The target is uridine kinase from Bacillales.

Target sequence: MLCLQQVTNEIMKLYCSSDRRERPFIVAIDGLGGAGKTTFVKELVSMLENACTIHVLHIDDYIVESEKRYNTGYEEWYEYYYLQWDIAYIKYCFSKIHKDYQKLTLPFYNRETNTIINKQRVFPPNSILLIEGVFLQRHEWEQFYDYTVFLECSLEIRKERVLKRDSYIGDELAIMKKYKQRYWMAEQYYLEKESPLQKANIIWQSANISDY

Starting minibinder sequence: MDEFDPNAPAMNEEHAEELSAFLEKRLAGGSTDKAFNSRAARFLYDHSRNPDIRRAAERMLREVLA

Computed backbone of the complex, before any changes:
């Protein structure tokens, strides 16, 4: 079993030895919905923060307004995979970070107002930037990562997490239909199209119940 | 293909090319996922405005359903 200390040590080794001129070392924490990314990132930060400055970017903070990703006339899996994010604009943002644009205005999605709020973020060259989310190894984005972790978690465990998380809603059939139509189909497409399990530097096995 | 839906929104052409290539590769590899493959081919036919992609989608749908 791979332990978190081994992953941490490898990240630090690569960070210290990388030929990065004026940009942060970028680690992608990729995984499907319900894979335990939030817990993994918290623990990884806890282990790294005493050795270097850590910044976290959650890709789900940068989705588009709801009318651009729901009820568009396309199938839900297409809405989730292709329309949930402005893929080209995020590629542009990643390219600027990679070209040593330390201070960058990012389009934060405000869930309460369903609006985009431009927020300034700073990513200094003597830091590690952890990017966490789904579909991170899509070909438009993957060239910008120095190191990639894929959190592998069985569908059975991820399904249990989703049902537990959303059980207060009370309609398991509706929850399961939405997840099948929107999320799991997009995930199947991602896994086959982009082969993230073959491309990631390390595969992390997740068995814990957690949020997102 | 029974009918084109003129009210279906036109998809991004780069996405259509990616989905078409994905489906071509899947079928060339002998995929037996009839439900996914027929659904993807129908989606391409309905939403692509590129006549070559629509023709390929129709051919692939017939291949899946044969």
């Amino acid at each position: 079993m791979l332990c978190l200390q081994q992953v941490t040590n490898e990240i630090m080794k690569l960070y210290c030895s990388s030929d990065r001129r004026e940009r942060p070392f970028i680690v992608a924490i990729d995984g499907l919905g319900g894979a335990g990314k939030t817990t993994f990132v918290k623990e990884l930060v806890s282990m790294l923060e005493n050795a270097c400055t850590i910044h976290v970017l959650h890709i789900d903070d940068y989705i588009v307004e709801s009318e651009k990703r729901y009820n568009t006339g396309y199938e839900e899996w297409y809405e989730y995979y292709y329309l949930q994010w402005d893929i080209a604009y995020i590629k542009y943002c990643f390219s600027k970070i990679h070209k040593d644009y330390q201070k960058l205005t990012l389009p934060f999605y405000n869930r309460e107002t369903n609006t985009i709020i431009n927020k300034q973020r700073v990513f200094p060259p003597n830091s590690i930037l952890l990017i966490e989310g789904v579909f991170l190894q899509r070909h438009e984005w993957e060239q910008f990562y120095d190191y990639t972790v894929f959190l592998e978690c069985s569908l059975e465990i991820r399904k249990e997490r989703v049902l537990k998380r959303d059980s207060y809603i009370g309609d398991e059939l509706a929850i399961m239909k939405k997840y099948k139509q929107r999320y799991w189909m997009a995930e199947q497409y991602y896994l086959e199209k982009e082969s993230p399990l073959q491309k990631a530097n390390i595969i992390w096995q997740s068995a814990n119940i957690s949020d997102y | 293909m029974d009918e084109f839906d003129p009210n279906a929104p036109a998809m991004n052409e780069e996405h259509a090319e990616e989905l078409s290539a994905f489906l071509e590769k899947r079928l060339a590899g002998g995929s037996t996922d009839k439900a996914f493959n027929s659904r993807a081919a129908r989606f391409l036919y309905d939403h692509s405005r590129n006549p070559d992609i629509r023709r390929a989608a129709e051919r692939m749908l017939r291949e899946v359903l044969a």

All structures and binding outcomes described here are computed predictions, and none comes from an experiment.

## Variant 1: L19F

L19, in the binder's first helix, rests against the target's W77 and Y189. Replacing it with phenylalanine is predicted to be harmful. The ring reaches both aromatics, but binder F22 loses target K193, binder F36 loses target Y189, and binder D33 gives up its hydrogen bond to target Q188. The extra bulk probably shifts how the binder sits.

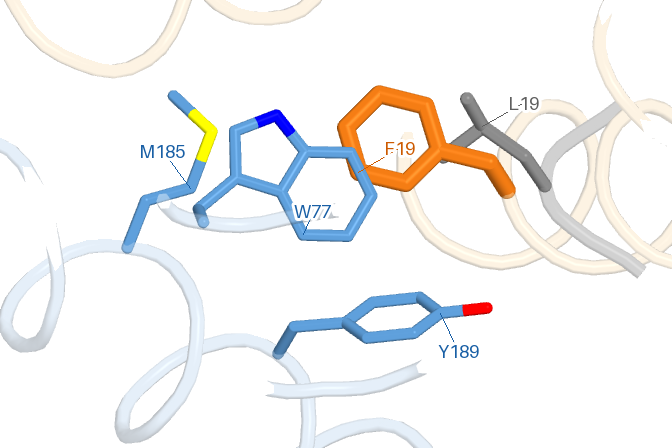
L19F beside target W77, M185 and Y189, with the old side chain in gray, the new one in orange and target residues in blue. Here and below, any dashes link polar atoms that lie close in one sampled model; the text counts only contacts that most of the models share.

## Variant 2: P9L/A10M/F22H

In the binder's opening loop, P9 touches target G73 and Y74, and the A10 backbone hydrogen-bonds to that tyrosine. F22, in helix 1, lies across target Y189, E192 and K193. The variant comes out far behind in the prediction, with no reliable binding mode. A looser loop or a more polar ring could be responsible, but the mutations cannot be separated.

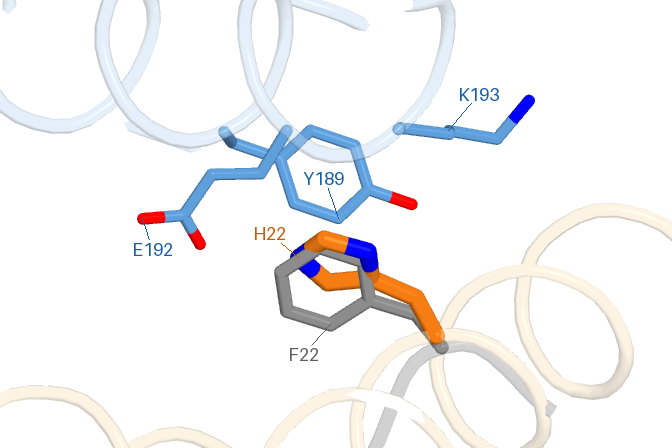
F22H with target Y189, E192 and K193.

## Variant 3: N12S/R26H/F36Y

The binder's loop residue N12 only grazes target Y78. R26, in helix 1, forms a salt bridge with target E192, and F36, in helix 2, covers target M185, Q188 and Y189. Together the mutations are predicted to be very harmful, and the binder's placement becomes uncertain. Removing a charge and adding a hydroxyl to a packing surface are both plausible costs.

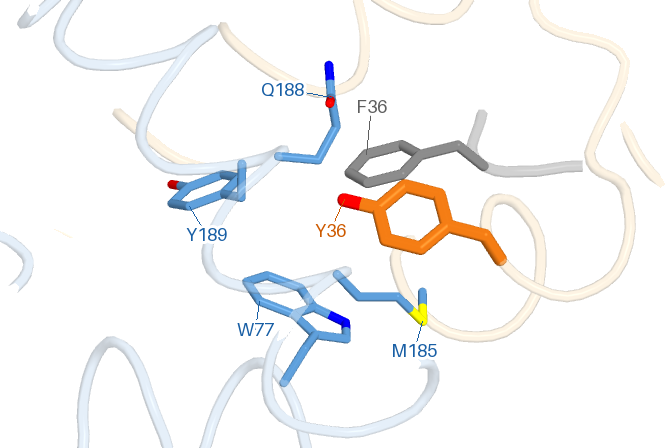
F36Y among target W77, M185, Q188 and Y189.

## Variant 4: H15Q

H15, in binder helix 1, sits against target Y78 and Y82 and hydrogen-bonds to the former. Glutamine comes out behind in the prediction. It keeps those interactions, although packing is lost between binder F36 and target Q188, and between binder R39 and target E75. A flat, rigid ring may suit the two tyrosines better than a flexible amide side chain.

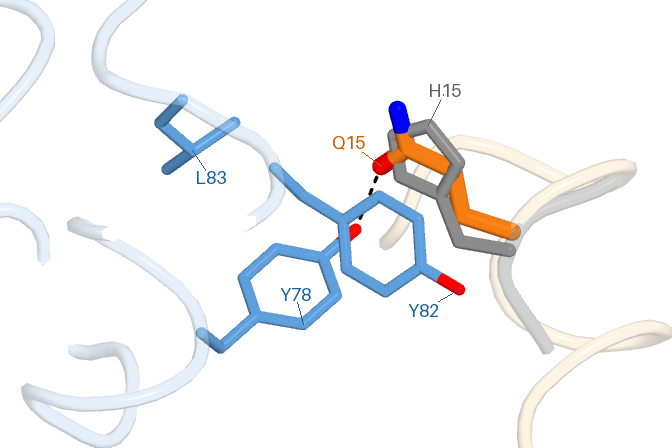
H15Q next to target Y78, Y82 and L83.

## Variant 5: E24Q

E24 lies in binder helix 1 and has no consistent partner on the target. Neutralizing it is predicted to be harmless but brings no gain, so the starting design remains the template. Glutamine also stays clear of the target, which probably explains the indifference. Binder R39 loses its packing against target E75 at no evident cost.

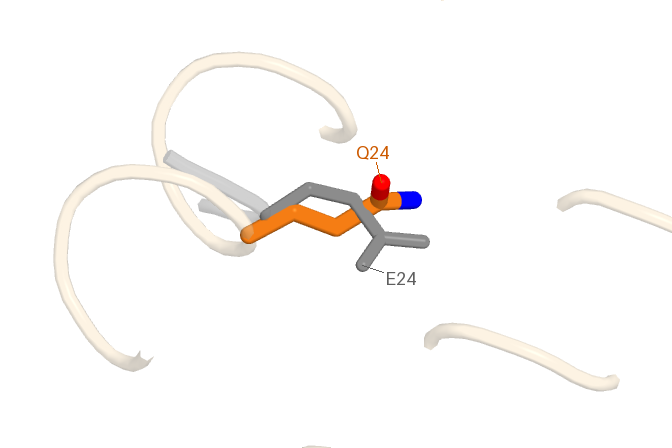
E24Q, with no target residue near enough to draw.

## Variant 6: R39H

From binder helix 2, R39 lies along target E75 and M185 and forms a salt bridge with the glutamate. Histidine here is predicted to be severely harmful. It makes no lasting contact, while binder F36 comes away from target M185 and Q188, and binder P9 from target G73. It is probably too short and too weakly charged to replace arginine.

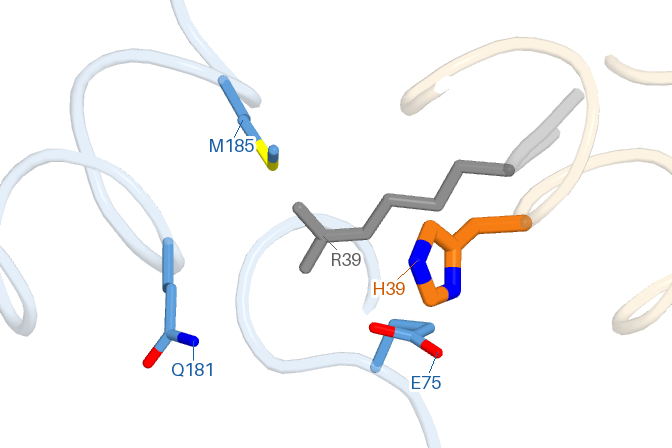
R39H with target E75, Q181 and M185.

## Variant 7: L19W

Tryptophan replaces the binder leucine that touches target W77 and Y189. In the prediction this variant falls far behind the template, and no dependable docking emerges. The likely reason is that the indole needs much more room than the two target rings leave.

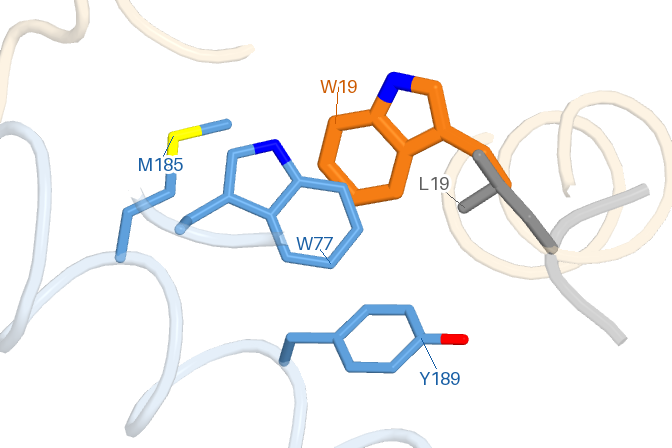
L19W beside target W77, M185 and Y189.

## Variant 8: F22E/F36H/R39Y

Binder F22 contacts target Y189, E192 and K193, binder F36 contacts target M185, Q188 and Y189, and binder R39 pairs with target E75. Changing all three is predicted to be very harmful. The binder docks differently, with H36 hydrogen-bonded to target E172, E22 just brushing that residue, and Y39 against target M176. Stripping out two hydrophobic rings and a salt bridge presumably leaves too little to hold the original arrangement.

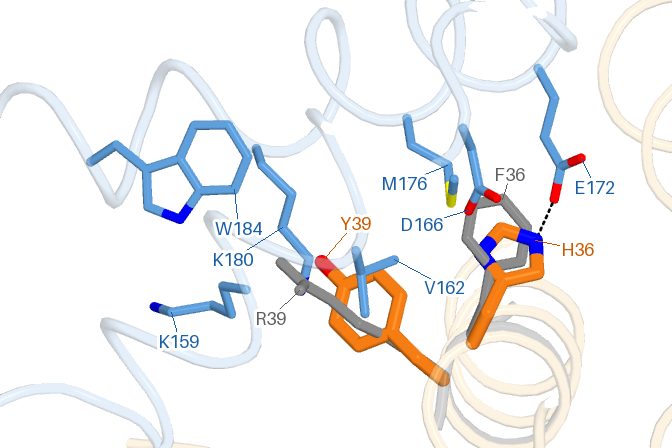
F36H and R39Y, with the template superimposed on the variant's pose, near target K159, V162, D166, E172, M176, K180 and W184.

## Variant 9: P9L/E18D/F22R

E18, in binder helix 1, hydrogen-bonds to target Y82 and H139 and forms a salt bridge with target K193. It changes along with binder P9, on target G73 and Y74, and binder F22, on target Y189, E192 and K193. The combination comes out far behind in the prediction and cannot be placed with confidence. Aspartate may fall short of its partners, and arginine may be repelled by the target lysine, but neither effect is isolated.

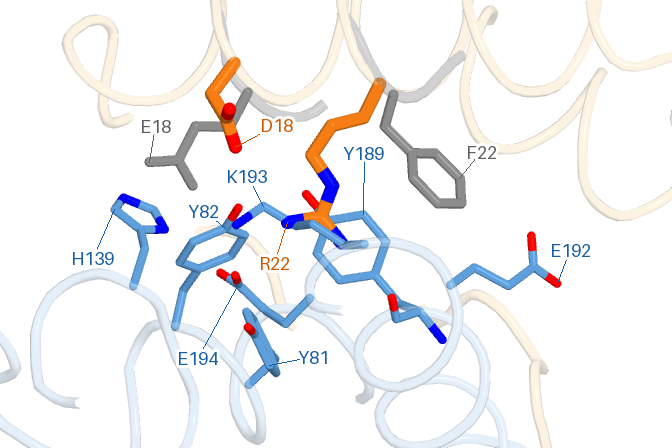
E18D and F22R, overlaid on the template's pose, with target Y81, Y82, H139, Y189, E192, K193 and E194.

## Variant 10: L19Y

Binder L19, against target W77 and Y189, becomes tyrosine. The mutation is predicted to be strongly harmful. Tyrosine still touches both rings, but binder F22, D33 and F36 lose the same contacts as with phenylalanine. Bulk is again the likely problem, perhaps compounded by a hydroxyl in hydrophobic surroundings.

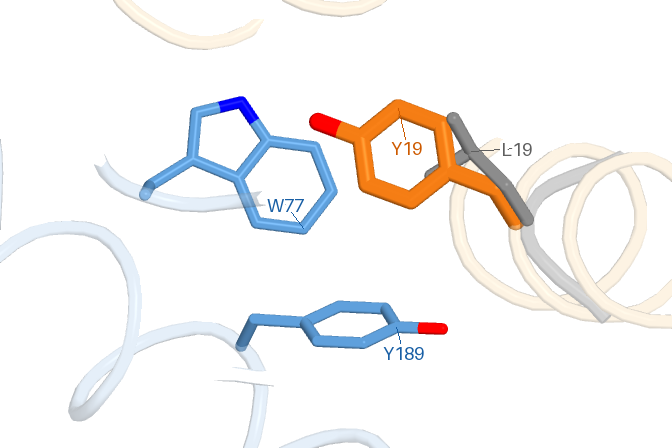
L19Y with target W77 and Y189.

## Variant 11: A41L

A41 belongs to binder helix 2 and makes no regular contact with the target. With leucine here the design comes out ahead in the prediction and becomes the new template. Leucine does not engage the target either, so the contacts do not explain the gain. It may improve packing within the binder itself.

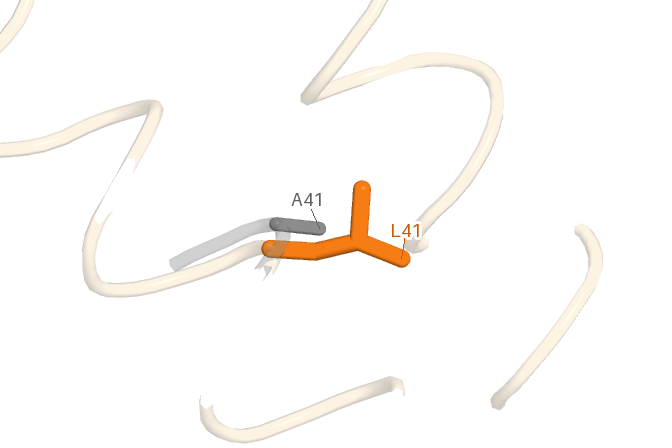
A41L, with no target residue within drawing distance.

## Variant 12: F43Y

F43, in binder helix 2, nestles among target Y74, E75, W77 and Y78. Adding a hydroxyl to it, on the template carrying A41L, is predicted to be highly harmful. The model no longer settles on a complex. Such a large response to one atom suggests a snug pocket with no room or partner for a polar group at the ring's tip.

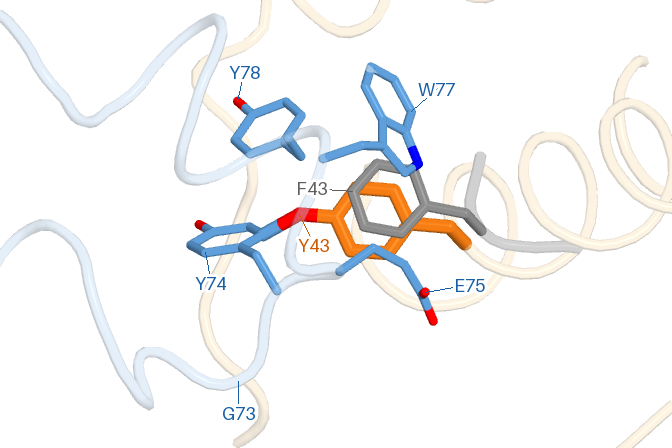
F43Y among target G73, Y74, E75, W77 and Y78.

## Variant 13: L19F

Phenylalanine again replaces binder L19 against target W77 and Y189, now with A41L present. The prediction puts it far behind, and this time the bound position is uncertain. Whatever A41L contributes, it apparently makes no room for a ring here.

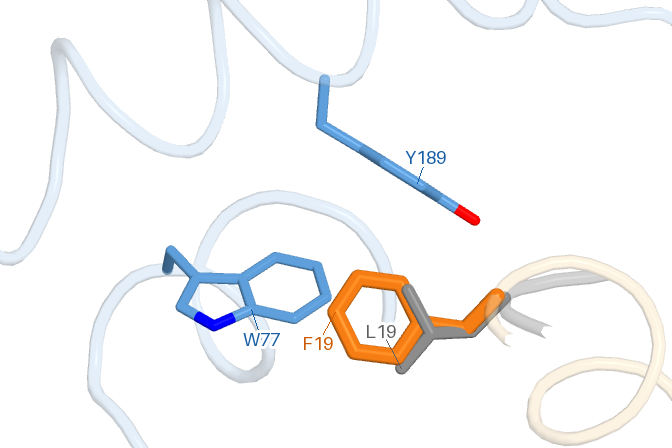
L19F next to target W77 and Y189.

## Variant 14: L19E

The same binder leucine, with its contacts to target W77 and Y189, is exchanged for glutamate. This is predicted to be very harmful and yields no trustworthy complex. Glutamate is close to leucine in size, so the likelier cost is burying a charge against aromatic rings. The position seems to need both modest size and hydrophobicity.

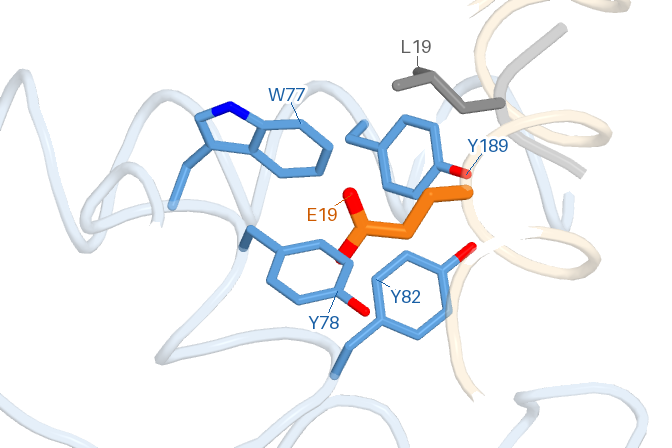
L19E, overlaid on the template's pose, with target W77, Y78, Y82 and Y189.

## Variant 15: A10P/A40L/I53L

The binder's loop residue A10 hydrogen-bonds through its backbone to target Y74, while A40 in helix 2 and I53 in helix 3 have no persistent target contacts. The set is predicted to be helpful and joins A41L in the template. Binder L40 now reaches target W77 and M185, P10 preserves the backbone bond, and L53 stays off the interface. The added hydrophobic packing is an attractive explanation, and proline may stiffen the loop, but no single mutation can be credited.

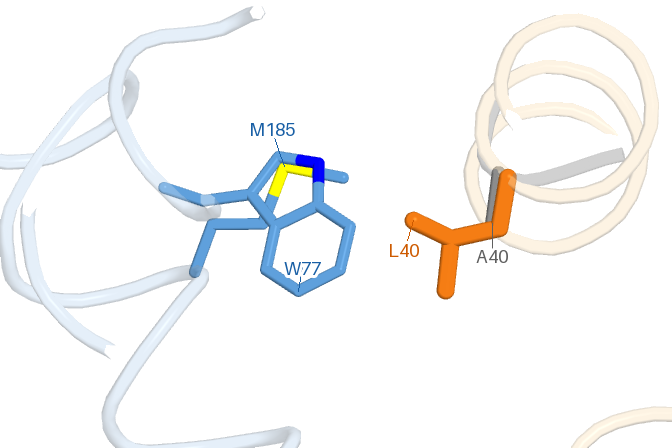
A40L beside target W77 and M185.

## Variant 16: N12S/L19F/F22I

Binder N12 skims target Y78, binder L19 meets target W77 and Y189, and binder F22 spans target Y189, E192 and K193. The triple mutant comes out far behind in the prediction, without a well-defined binding mode. L19F is a suspect, given its predicted harm alone, although the other mutations may add to the loss.

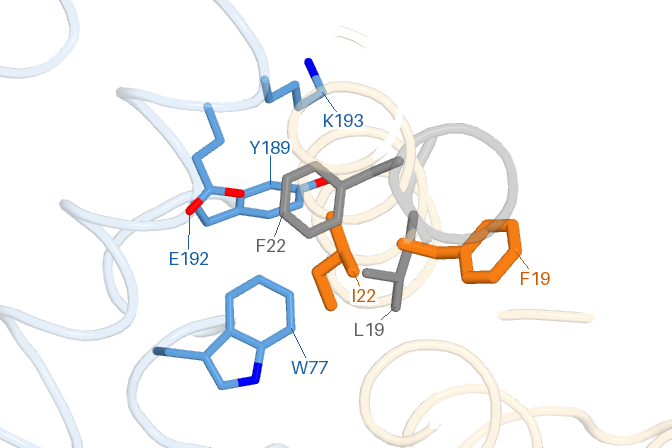
L19F and F22I, overlaid on the template's pose, with target W77, Y189, E192 and K193.

## Variant 17: R39K

Lysine replaces binder R39, which pairs with target E75 and leans on target M185. The swap is predicted to be harmless, about level with the template, which keeps its arginine. Lysine retains both the salt bridge and the methionine contact. Set beside R39H, this suggests that reach and positive charge matter more than the guanidinium group itself.

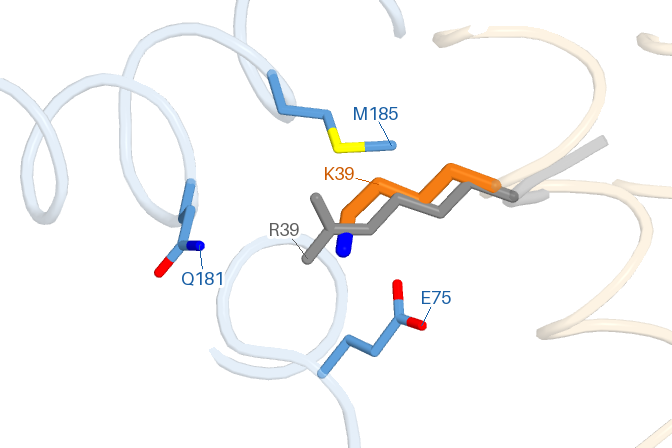
R39K with target E75, Q181 and M185.

## What the predictions favor

The best design overall is variant 15, which carries A10P/A40L/A41L/I53L. It comes out ahead of the starting design, with a confidently predicted interface.

Final sequence: MDEFDPNAPPMNEEHAEELSAFLEKRLAGGSTDKAFNSRLLRFLYDHSRNPDLRRAAERMLREVLA

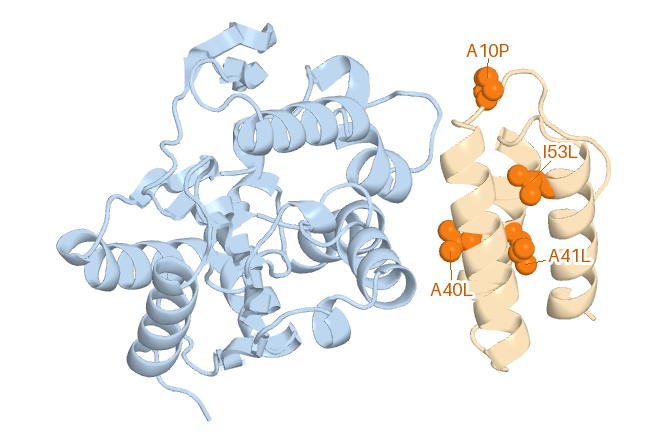
The whole final complex, with the target in pale blue, the binder in pale orange and side chains that differ from the start as orange spheres.

The predictions favor a closely fitted hydrophobic face against the target's W77, Y78, M185 and Y189, built from binder L19, F22, F36, L40 and F43. The clearest preferences are for leucine at 19 and phenylalanine at 43. Phenylalanines at 22 and 36 look worth keeping, and leucine at 40 extends the face, although these positions change only in combinations.

Around that core, they favor a long, positive side chain at binder position 39 for target E75, and histidine over glutamine at binder position 15 for target Y78 and Y82. The best model also pairs binder E18 with target Y82, H139 and K193, binder R26 with target E192, and the binder's P9 and P10 with target Y74, though none of these is tested alone. Away from the interface, leucine is preferred to alanine at binder position 41.

The changes to avoid in the binder, according to the predictions, are an aromatic ring or a negative charge at 19, a hydroxyl on the ring at 43, a short and largely neutral side chain at 39, and several polar substitutions across the hydrophobic face at once.